# Mutating a minibinder against a Burkholderiaceae HAD domain-containing protein

The binder covered the N-terminal helix of this HAD domain-containing protein, an exposed strand edge and the neighbouring loops. The starting design was a 92-residue minibinder with three strands and three helices. All structures and binding effects described here were predicted computationally, not measured.

Target: MSRIESLAGEVSGQYAALEPAGRRVSALAHPVAPTKRVTRPGGAPDGPEGRLPVLFLDYDNVLHPCDAFRTRYGIRPTDPRAGLFQFARVLEELLSPYPQLRIVLSTSWVEILGFTRARDRLPLPSLRDRVIGATYHSKHPAAHLWMQLSRGAQVRRCVARHGLQNWVAIDDRDDGFDGVEKHLVKCQPGIGLGDGAVQCRMTDRLADLCPACR

Starting design: MAEFVVKLQLSKDKNRLRLIVESAGDDPLLDMNVSIQSIKRNKDVFIEILKEVLKYIEEEERKERDRLSEEGKRIYEETKELIKKLIEILKK

Computed backbone of the complex, before any changes:
Amino acid sequence: MSRIESLAGEVSGQYAALEPAGRRVSALAHPVAPTKRVTRPGGAPDGPEGRLPVLFLDYDNVLHPCDAFRTRYGIRPTDPRAGLFQFARVLEELLSPYPQLRIVLSTSWVEILGFTRARDRLPLPSLRDRVIGATYHSKHPAAHLWMQLSRGAQVRRCVARHGLQNWVAIDDRDDGFDGVEKHLVKCQPGIGLGDGAVQCRMTDRLADLCPACR
Amino acid sequence: MAEFVVKLQLSKDKNRLRLIVESAGDDPLLDMNVSIQSIKRNKDVFIEILKEVLKYIEEEERKERDRLSEEGKRIYEETKELIKKLIEILKK
């Protein structure tokens, strides 16, 4: 742990390509932002559009039981025994009672692949068709600092920008969710949606999020 | 002439590592944004990937050896040394 930190500092000085965290990435308009905006001019939305239920969806340690990384040969799981997206059908089943629920991608796969390719990696059309946007915006001038934002900051900026009233996040990260913990379904790294307790919590949160579709 | 950009950054909470190794004009040799815990659980995967990256850099250096400027030689050496240091850190 500490040796990697020392090396990171040393490399930053050598290559000058790394920049310390210190500036929040603002939510600028982006071509891959949600097709339909759910916000209204002048303040927090109160109408049916502001009540549209939204799931913020991470991939790693949620839809498969590991992280992933890119090589020149493609994206690889950090655990060679894991199947990328092996829990996609679990999510499909959990969401099936709620046809109006939409997905916003909170995964770093959007930064790596771009929005369209990240969305299209979801193996099921029932999931892909729900996707309306992402928290990452590649056209932002400080987009290269996006990794330095907490996950909660990434999500909450999208919530505030679009005035979302009914949202839930599923993620193995909980950084930045102080004060909104009830909106987070926390996965354990290395398990994800393979955890029956997580599936139960997700079921309960979706029922609360979408009371008309219980 | 090959040109390599290496970006290594630790997140503010020190729980995630971003490592990018790229060659000009191509897809990255490596782009990872993973938890330190994932690295610790799967050290062998990361060691083997870093060895593949190092071998690729060495092969490119050999192809360009007679044409390298002093700056080019320095870039190759610094990049190789960084990758070797990362491998040694992971082996411990």
């Amino acid at each position: 742990m500490s040796r990697i930190e020392s090396l990171a500092g040393e490399v930053s000085g050598q290559y000058a390509a790394l920049e310390p965290a210190g500036r929040r990435v603002s939510a600028l308009a982006h071509p891959v932002a949600p097709t339909k905006r759910v916000t209204r001019p002048g303040g927090a939305p109160d109408g049916p559009e502001g009540r549209l239920p939204v799931l913020f969806l991470d991939y790693d340690n949620v839809l498969h039981p590991c992280d992933a990384f890119r090589t020149r040969y493609g994206i690889r799981p950090t655990d060679p025994r894991a199947g990328l997206f092996q829990f996609a059908r679990v999510l499909e089943e959990l969401l099936s009672p709620y046809p109006q629920l939409r997905i916003v991608l909170s995964t770093s796969w959007v930064e790596i692949l771009g929005f369209t390719r990240a969305r299209d990696r979801l193996p099921l059309p029932s999931l892909r068709d729900r996707v309306i946007g992402a928290t990452y915006h590649s056209k932002h001038p400080a987009a290269h600092l996006w990794m330095q934002l907490s996950r909660g900051a990434q999500v909450r900026r999208c919530v505030a920008r679009h005035g979302l009233q009914n949202w839930v996040a599923i993620d193995d990260r909980d950084d930045g969710f102080d004060g909104v913990e009830k909106h987070l379904v926390k996965c354990q790294p290395g398990i994800g949606l393979g955890d029956g307790a997580v599936q139960c919590r997700m079921t309960d949160r979706l029922a609360d999020l979408c009371p008309a579709c219980r | 002439m090959a040109e390599f950009v290496v970006k290594l950054q630790l997140s503010k909470d020190k729980n995630r590592l971003r490592l990018i190794v790229e060659s000009a004009g191509d897809d990255p040799l490596l782009d990872m944004n993973v938890s330190i815990q994932s690295i610790k659980r799967n050290k062998d995967v990361f060691i083997e990937i870093l060895k593949e990256v190092l071998k690729y850099i060495e092969e490119e250096e050999r192809k360009e050896r007679d044409r390298l400027s002093e700056e080019g030689k320095r870039i190759y050496e610094e990049t190789k040394e960084l990758i070797k240091k990362l491998i040694e850190i992971l082996k411990k």

In each round, a script mutated the binder's parent sequence, the best design so far, and the variant was compared with that parent.

## Val45Pro and Lys85His

Binder Val45, in helix 2, packed against target Phe69 and Pro80. Lys85, in helix 3, touched target Leu7 and formed a salt bridge with Glu10. The modelled interface deteriorated sharply, and both mutations were discarded. The variant could not be placed reliably on the target. Proline may have distorted helix 2, although its effect was not isolated.

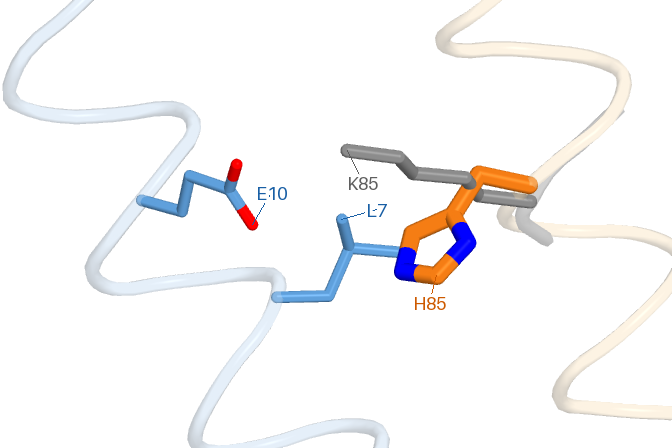
Lys85His, overlaid on the parent's pose near Leu7 and Glu10, with the old side chain gray, the new one orange and target residues blue. These views use one predicted model apiece and draw its polar contacts as dashes; some don't hold up in repeat predictions, and the text doesn't count them.

## Glu3Trp and Asp31Tyr

Binder Glu3, in strand 1, had no stable contact, while Asp31, in strand 3, shared a backbone hydrogen bond with target Arg70. The modelled interface improved, making this variant the parent sequence. In a shifted pose, Trp3 reached target Leu18, and Tyr31 kept the backbone bond while packing against target Glu111 and Ile112. Either ring may have helped by burying more surface.

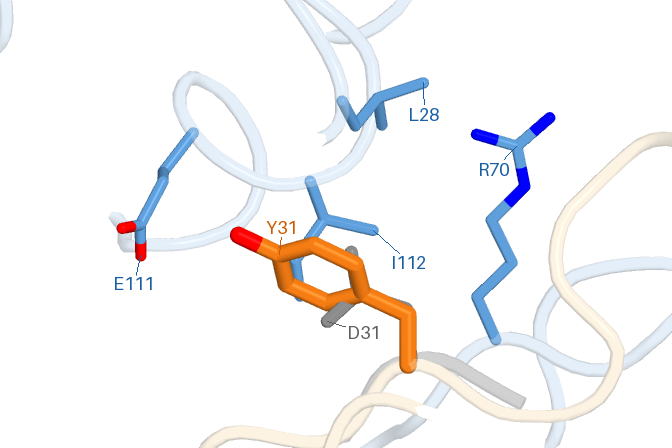
Asp31Tyr with target Arg70, Glu111 and Ile112.

## Pro28Glu and Tyr31Phe

Binder loop residue Pro28 rested on target Arg70, and Tyr31 contacted Arg70, Glu111 and Ile112. The pair was dropped because the modelled interface deteriorated. Glu28 formed a salt bridge with Arg70 and Phe31 preserved the tyrosine's contacts, but the binder shifted away from target Tyr15 and Met1. Losing either proline's rigidity or tyrosine's hydroxyl could have been responsible.

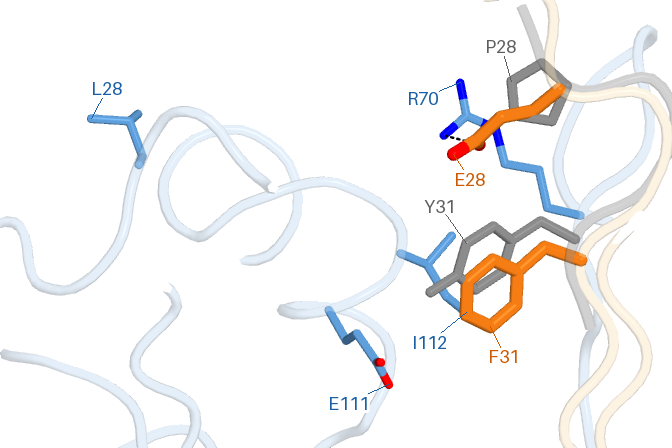
Tyr31Phe and Pro28Glu with target Arg70, Glu111 and Ile112.

## Val5Ala and Ala24Asn

In strand 1, binder Val5 packed against target Tyr15; loop residue Ala24 only grazed target Arg24. The modelled interface was essentially unchanged, so the parent stayed. Ala5 brushed target His30, and Asn24 found no partner. The pose shifted, and new packing on target Ala8 and Met1 perhaps offset lost salt bridges to Glu5 and Glu10.

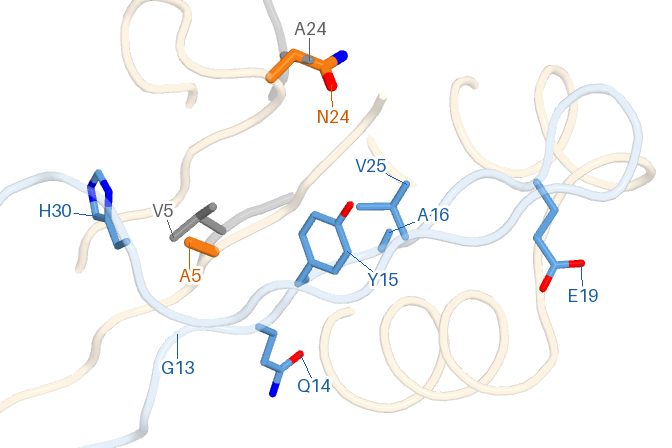
Val5Ala and Ala24Asn with target residues including Tyr15 and His30.

## Phe4Trp and Lys85Pro

Binder Phe4, in strand 1, lightly touched target Ala16, while Lys85 engaged target Leu7 and Glu10. These mutations made little difference to the modelled interface and were not kept. Trp4 had no lasting contact, and Pro85 only skimmed Leu7. The Glu10 salt bridge therefore seemed dispensable, which pointed to Val45Pro as the likelier cause of the first round's deterioration.

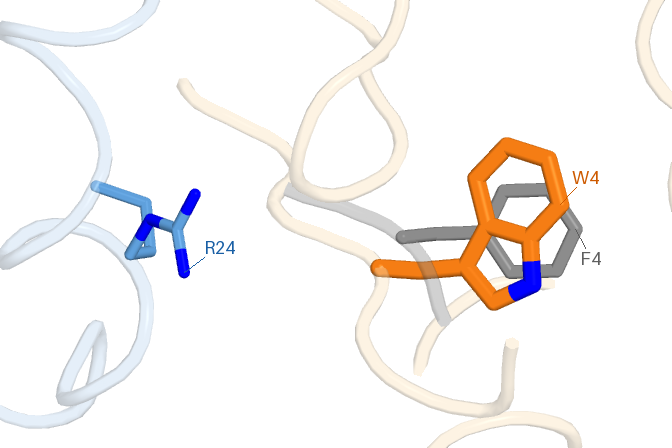
Phe4Trp with target Arg24.

## Asn42Phe and Lys92Ser

Binder loop residue Asn42 packed against target Thr78, and the terminal Lys92 lay against the like-charged target Arg3. Together the mutations improved the modelled interface and entered the parent sequence. The pose shifted, with Phe42 covering target Thr78 and Asp79 and Ser92 hydrogen-bonding to Arg3. Broader packing, relief of charge repulsion or both could explain the gain.

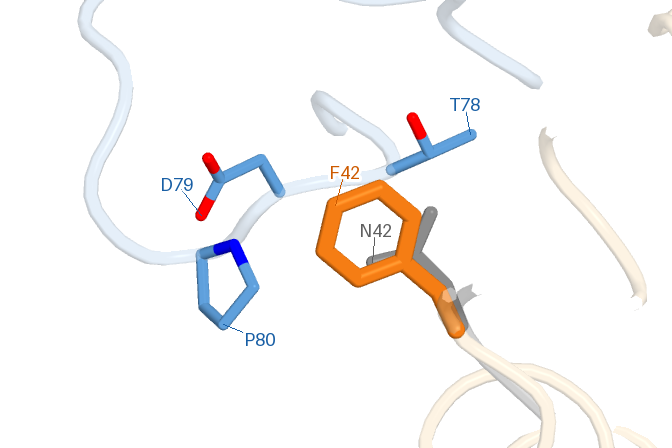
Asn42Phe with target Thr78, Asp79 and Pro80.

## Arg18Tyr and Glu22Asp

In strand 2, binder Arg18 formed a salt bridge with target Glu111 and packed against Met147, whereas Glu22 had no stable contact. The modelled interface held level, and the parent was retained. Tyr18 still touched Met147 and hydrogen-bonded to Glu111, suggesting that a neutral donor could replace the charge. Asp22 remained unengaged.

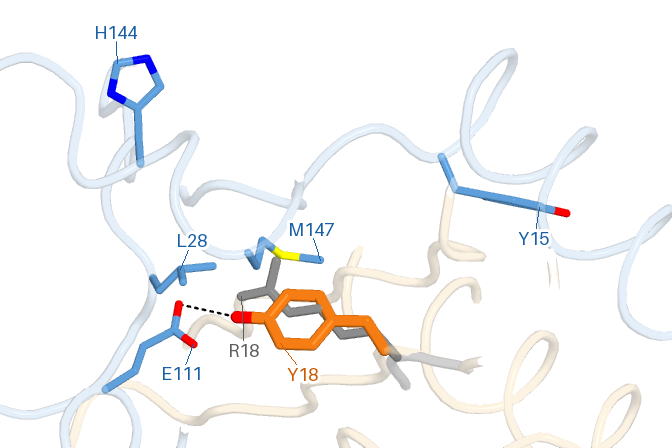
Arg18Tyr with target residues including Glu111 and Met147.

## Ala24Pro

Binder Ala24, in the loop before strand 3, had no persistent partner. With this single mutation the modelled interface improved, and Pro24 was carried forward. It only grazed target Arg23, but binder Tyr31 gained packing on target Arg70, and binder Lys85 regained the Glu10 salt bridge it had lost in the sixth round. Proline probably acted indirectly, by stiffening the loop leading into the pairing strand.

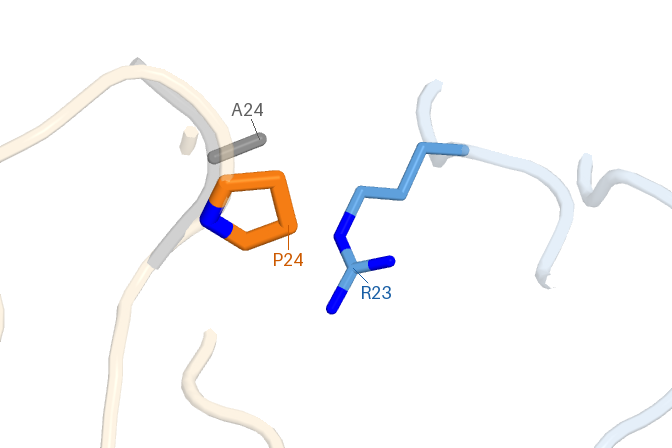
Ala24Pro with target Arg23.

## Arg18Lys and Ile75Gln

Binder Arg18 contacted target Glu111 and Met147, while Ile75, in helix 3, made no regular contact. The modelled interface improved, and both mutations were adopted. Lys18 kept arginine's contacts and Gln75 added none. Elsewhere, binder Gln9 and Lys12 gained packing on target Met147 and Gln148, respectively. The smaller lysine may have let that region settle closer, but neither mutation was tested alone.

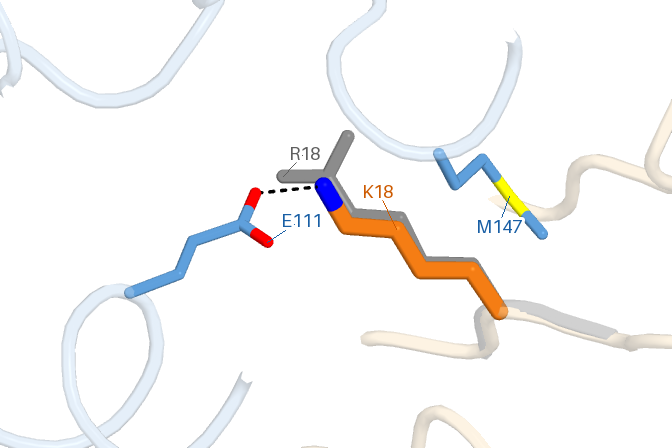
Arg18Lys with target Glu111 and Met147.

## Tyr56Phe

Binder Tyr56, in helix 2, lay against target Arg72. Removing its hydroxyl left the modelled interface much as it was, and the parent stood. Phe56 maintained the packing, so the hydroxyl apparently contributed little.

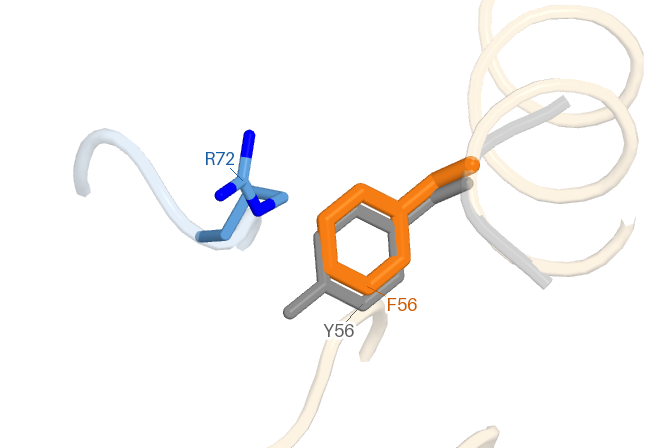
Tyr56Phe with target Arg72.

## Leu8Met and Thr79Val

Binder Leu8, in strand 1, packed against Leu7, Ala8 and Val11 of the target's first helix; Thr79, in helix 3, had no stable contact. No appreciable change in the modelled interface followed, and neither mutation was kept. Met8 covered the same patch and added a hydrogen bond involving backbone with target Ser12, while Val79 stayed unengaged. Methionine appeared to be an equivalent hydrophobic filler.

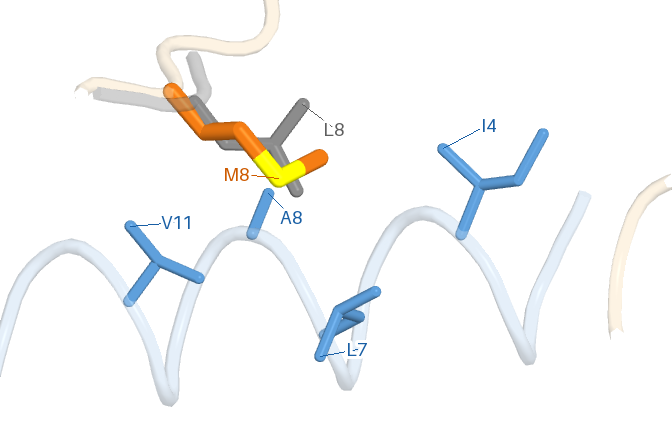
Leu8Met with target Ile4, Leu7, Ala8 and Val11.

## Glu22Leu

Binder Glu22, in strand 2, had no consistent target contact. Replacing it made the modelled interface deteriorate, so glutamate stayed. Leu22 also lacked a partner, but the binder lost its Asp27 salt bridge to target Arg70, its Leu29 backbone bond to Arg72 and its Gln9 packing on Met147. Since aspartate had been tolerated, an acidic or polar residue here may indirectly support the adjoining loop.

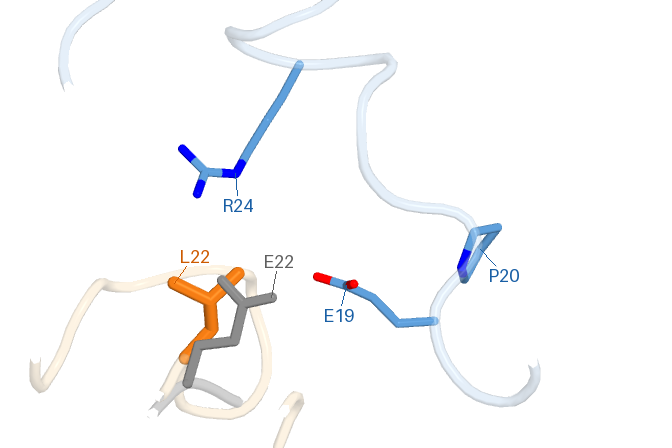
Glu22Leu with target Glu19, Pro20 and Arg24.

## Tyr31Val and Glu78Asn

Besides its backbone bond, binder Tyr31 now packed against target Arg70, Glu111 and Ile112 and hydrogen-bonded to Glu111. Glu78, in helix 3, had no stable contact. The modelled interface deteriorated, and the variant was set aside. Val31 retained Arg70 and Ile112 but lost Glu111, while Asn78 engaged nothing. Valine's shorter reach was a plausible cause, though not an isolated one.

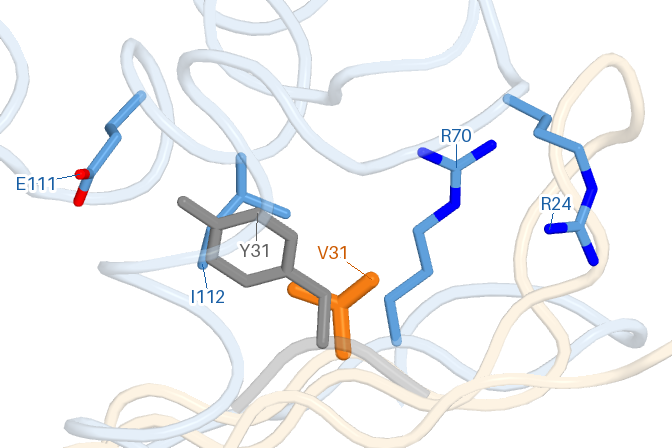
Tyr31Val with target Arg70, Glu111 and Ile112.

## Leu8Met and Glu78Tyr

Binder Leu8 sat on target Leu7, Ala8 and Val11, and Glu78 was unengaged. The modelled interface neither improved nor deteriorated noticeably, leaving the parent in place. Met8 again matched leucine's packing, and Tyr78 reached target Gln14, a peripheral contact that seemed to add little.

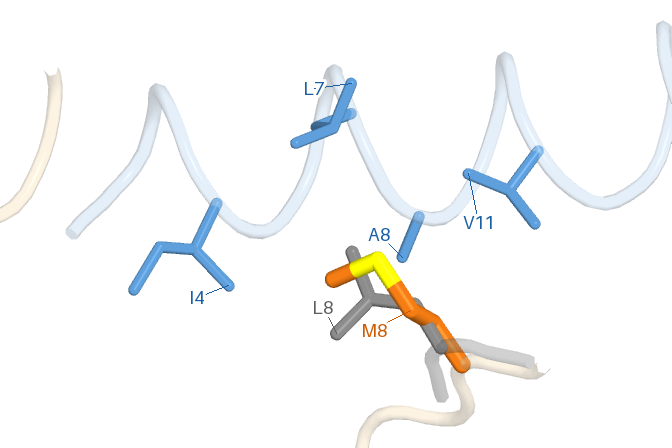
Leu8Met with target Ile4, Leu7, Ala8 and Val11.

## Asp27Glu and Arg62Lys

Binder loop residue Asp27 formed a salt bridge with target Arg70, while Arg62, in helix 2, had no lasting partner. The parent was kept, as the modelled interface was about the same. Glu27 preserved the bridge and Lys62 made no contact, consistent with charge mattering more than length at position 27.

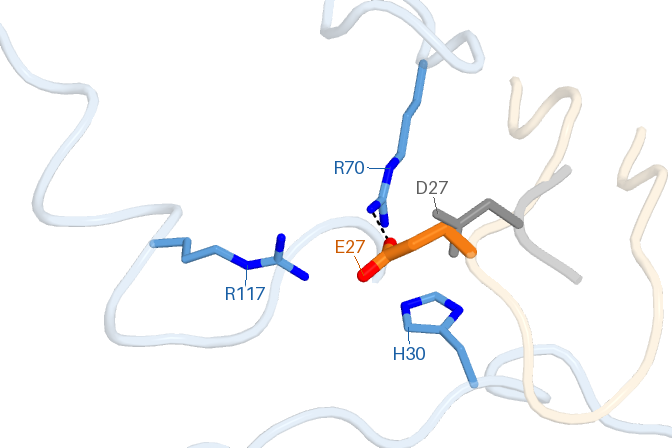
Asp27Glu with target His30, Arg70 and Arg117.

## Leu8Ile and Ile89Lys

Both binder residues faced the target's first helix, Leu8 touching Leu7, Ala8 and Val11, and Ile89, from helix 3, touching Arg3, Ile4 and Leu7. The modelled interface remained comparable, and the mutations were not adopted. Ile8 lost target Leu7, and Lys89 lost Ile4. In the shifted pose, binder Leu17 and Leu90 packed against target Ile4, possibly compensating.

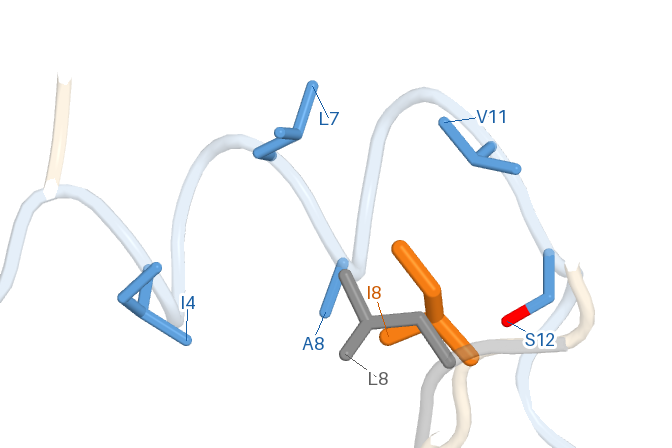
Leu8Ile with target Ile4, Leu7, Ala8, Val11 and Ser12.

## Tyr56Asp and Glu78Val

Binder Tyr56 packed against target Arg72, and Glu78 lacked a stable contact. The result was a similar modelled interface and no change of parent. Asp56 added a salt bridge to Arg72, and Val78 packed against target Gln14 and Tyr15. These gains may have been balanced by binder Val45 losing contact with target Phe69.

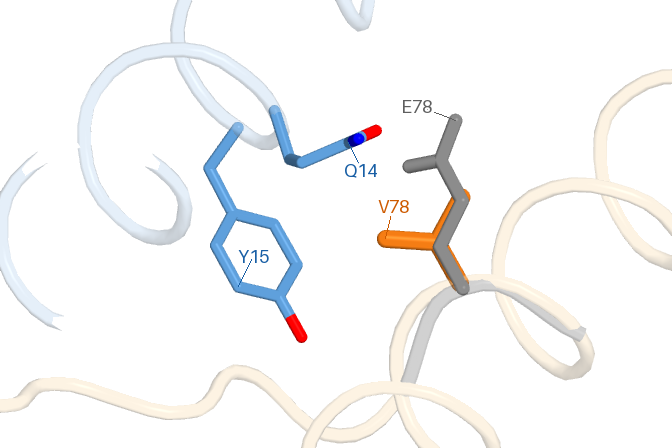
Glu78Val with target Gln14 and Tyr15.

## Ser11Gly and Glu78Ala

Binder loop residue Ser11 brushed target Met147 and Gln148, while Glu78 had no regular partner. Again the modelled interface showed no clear change, and the parent stayed. Gly11 kept the faint contacts and Ala78 grazed target Gln14, suggesting that neither original side chain contributed much.

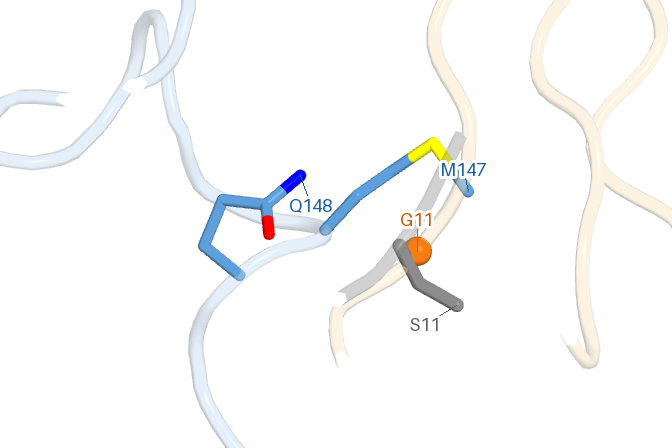
Ser11Gly with target Met147 and Gln148.

## The resulting design

The best design came from the ninth round and carried Glu3Trp, Arg18Lys, Ala24Pro, Asp31Tyr, Asn42Phe, Ile75Gln and Lys92Ser. Its modelled interface was greatly improved over the start and was predicted with confidence.

Final design: MAWFVVKLQLSKDKNRLKLIVESPGDDPLLYMNVSIQSIKRFKDVFIEILKEVLKYIEEEERKERDRLSEEGKRQYEETKELIKKLIEILKS

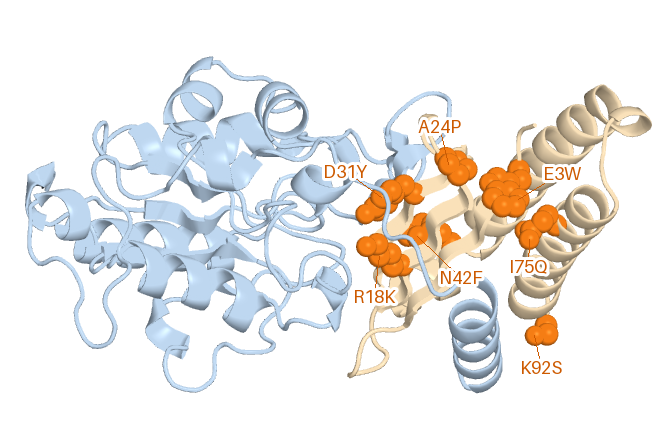
The final complex, with the target pale blue, the binder pale orange and side chains that differ from the start as orange spheres.

## What this target wants from a binder

The predictions favored backbone pairing of binder positions 29 and 31 with target Arg72 and Arg70, with tyrosine at 31 reaching Glu111 and Ile112. Hydrophobic binder residues 30, 32, 45, 46 and 49 surrounded target Phe69, and Phe42 covered the Thr78–Pro80 loop. A second hydrophobic group, at binder positions 8, 82, 86 and 89, lay along the target's first helix, where some substitution was tolerated.

Around these patches, the preferred design had an acid at 27 for target Arg70, lysine at 18 for Glu111, serines at 35 and 38 for Asp67, and a neutral polar residue at 92 for Arg3. Proline at 24 was the only improvement traced to a single mutation.

The predictions argued against leucine at 22 and, less certainly because the mutations were paired, against proline at 45, valine at 31, and Glu28 combined with Phe31. Extra contacts at positions 56 and 78 brought no predicted gain in binding.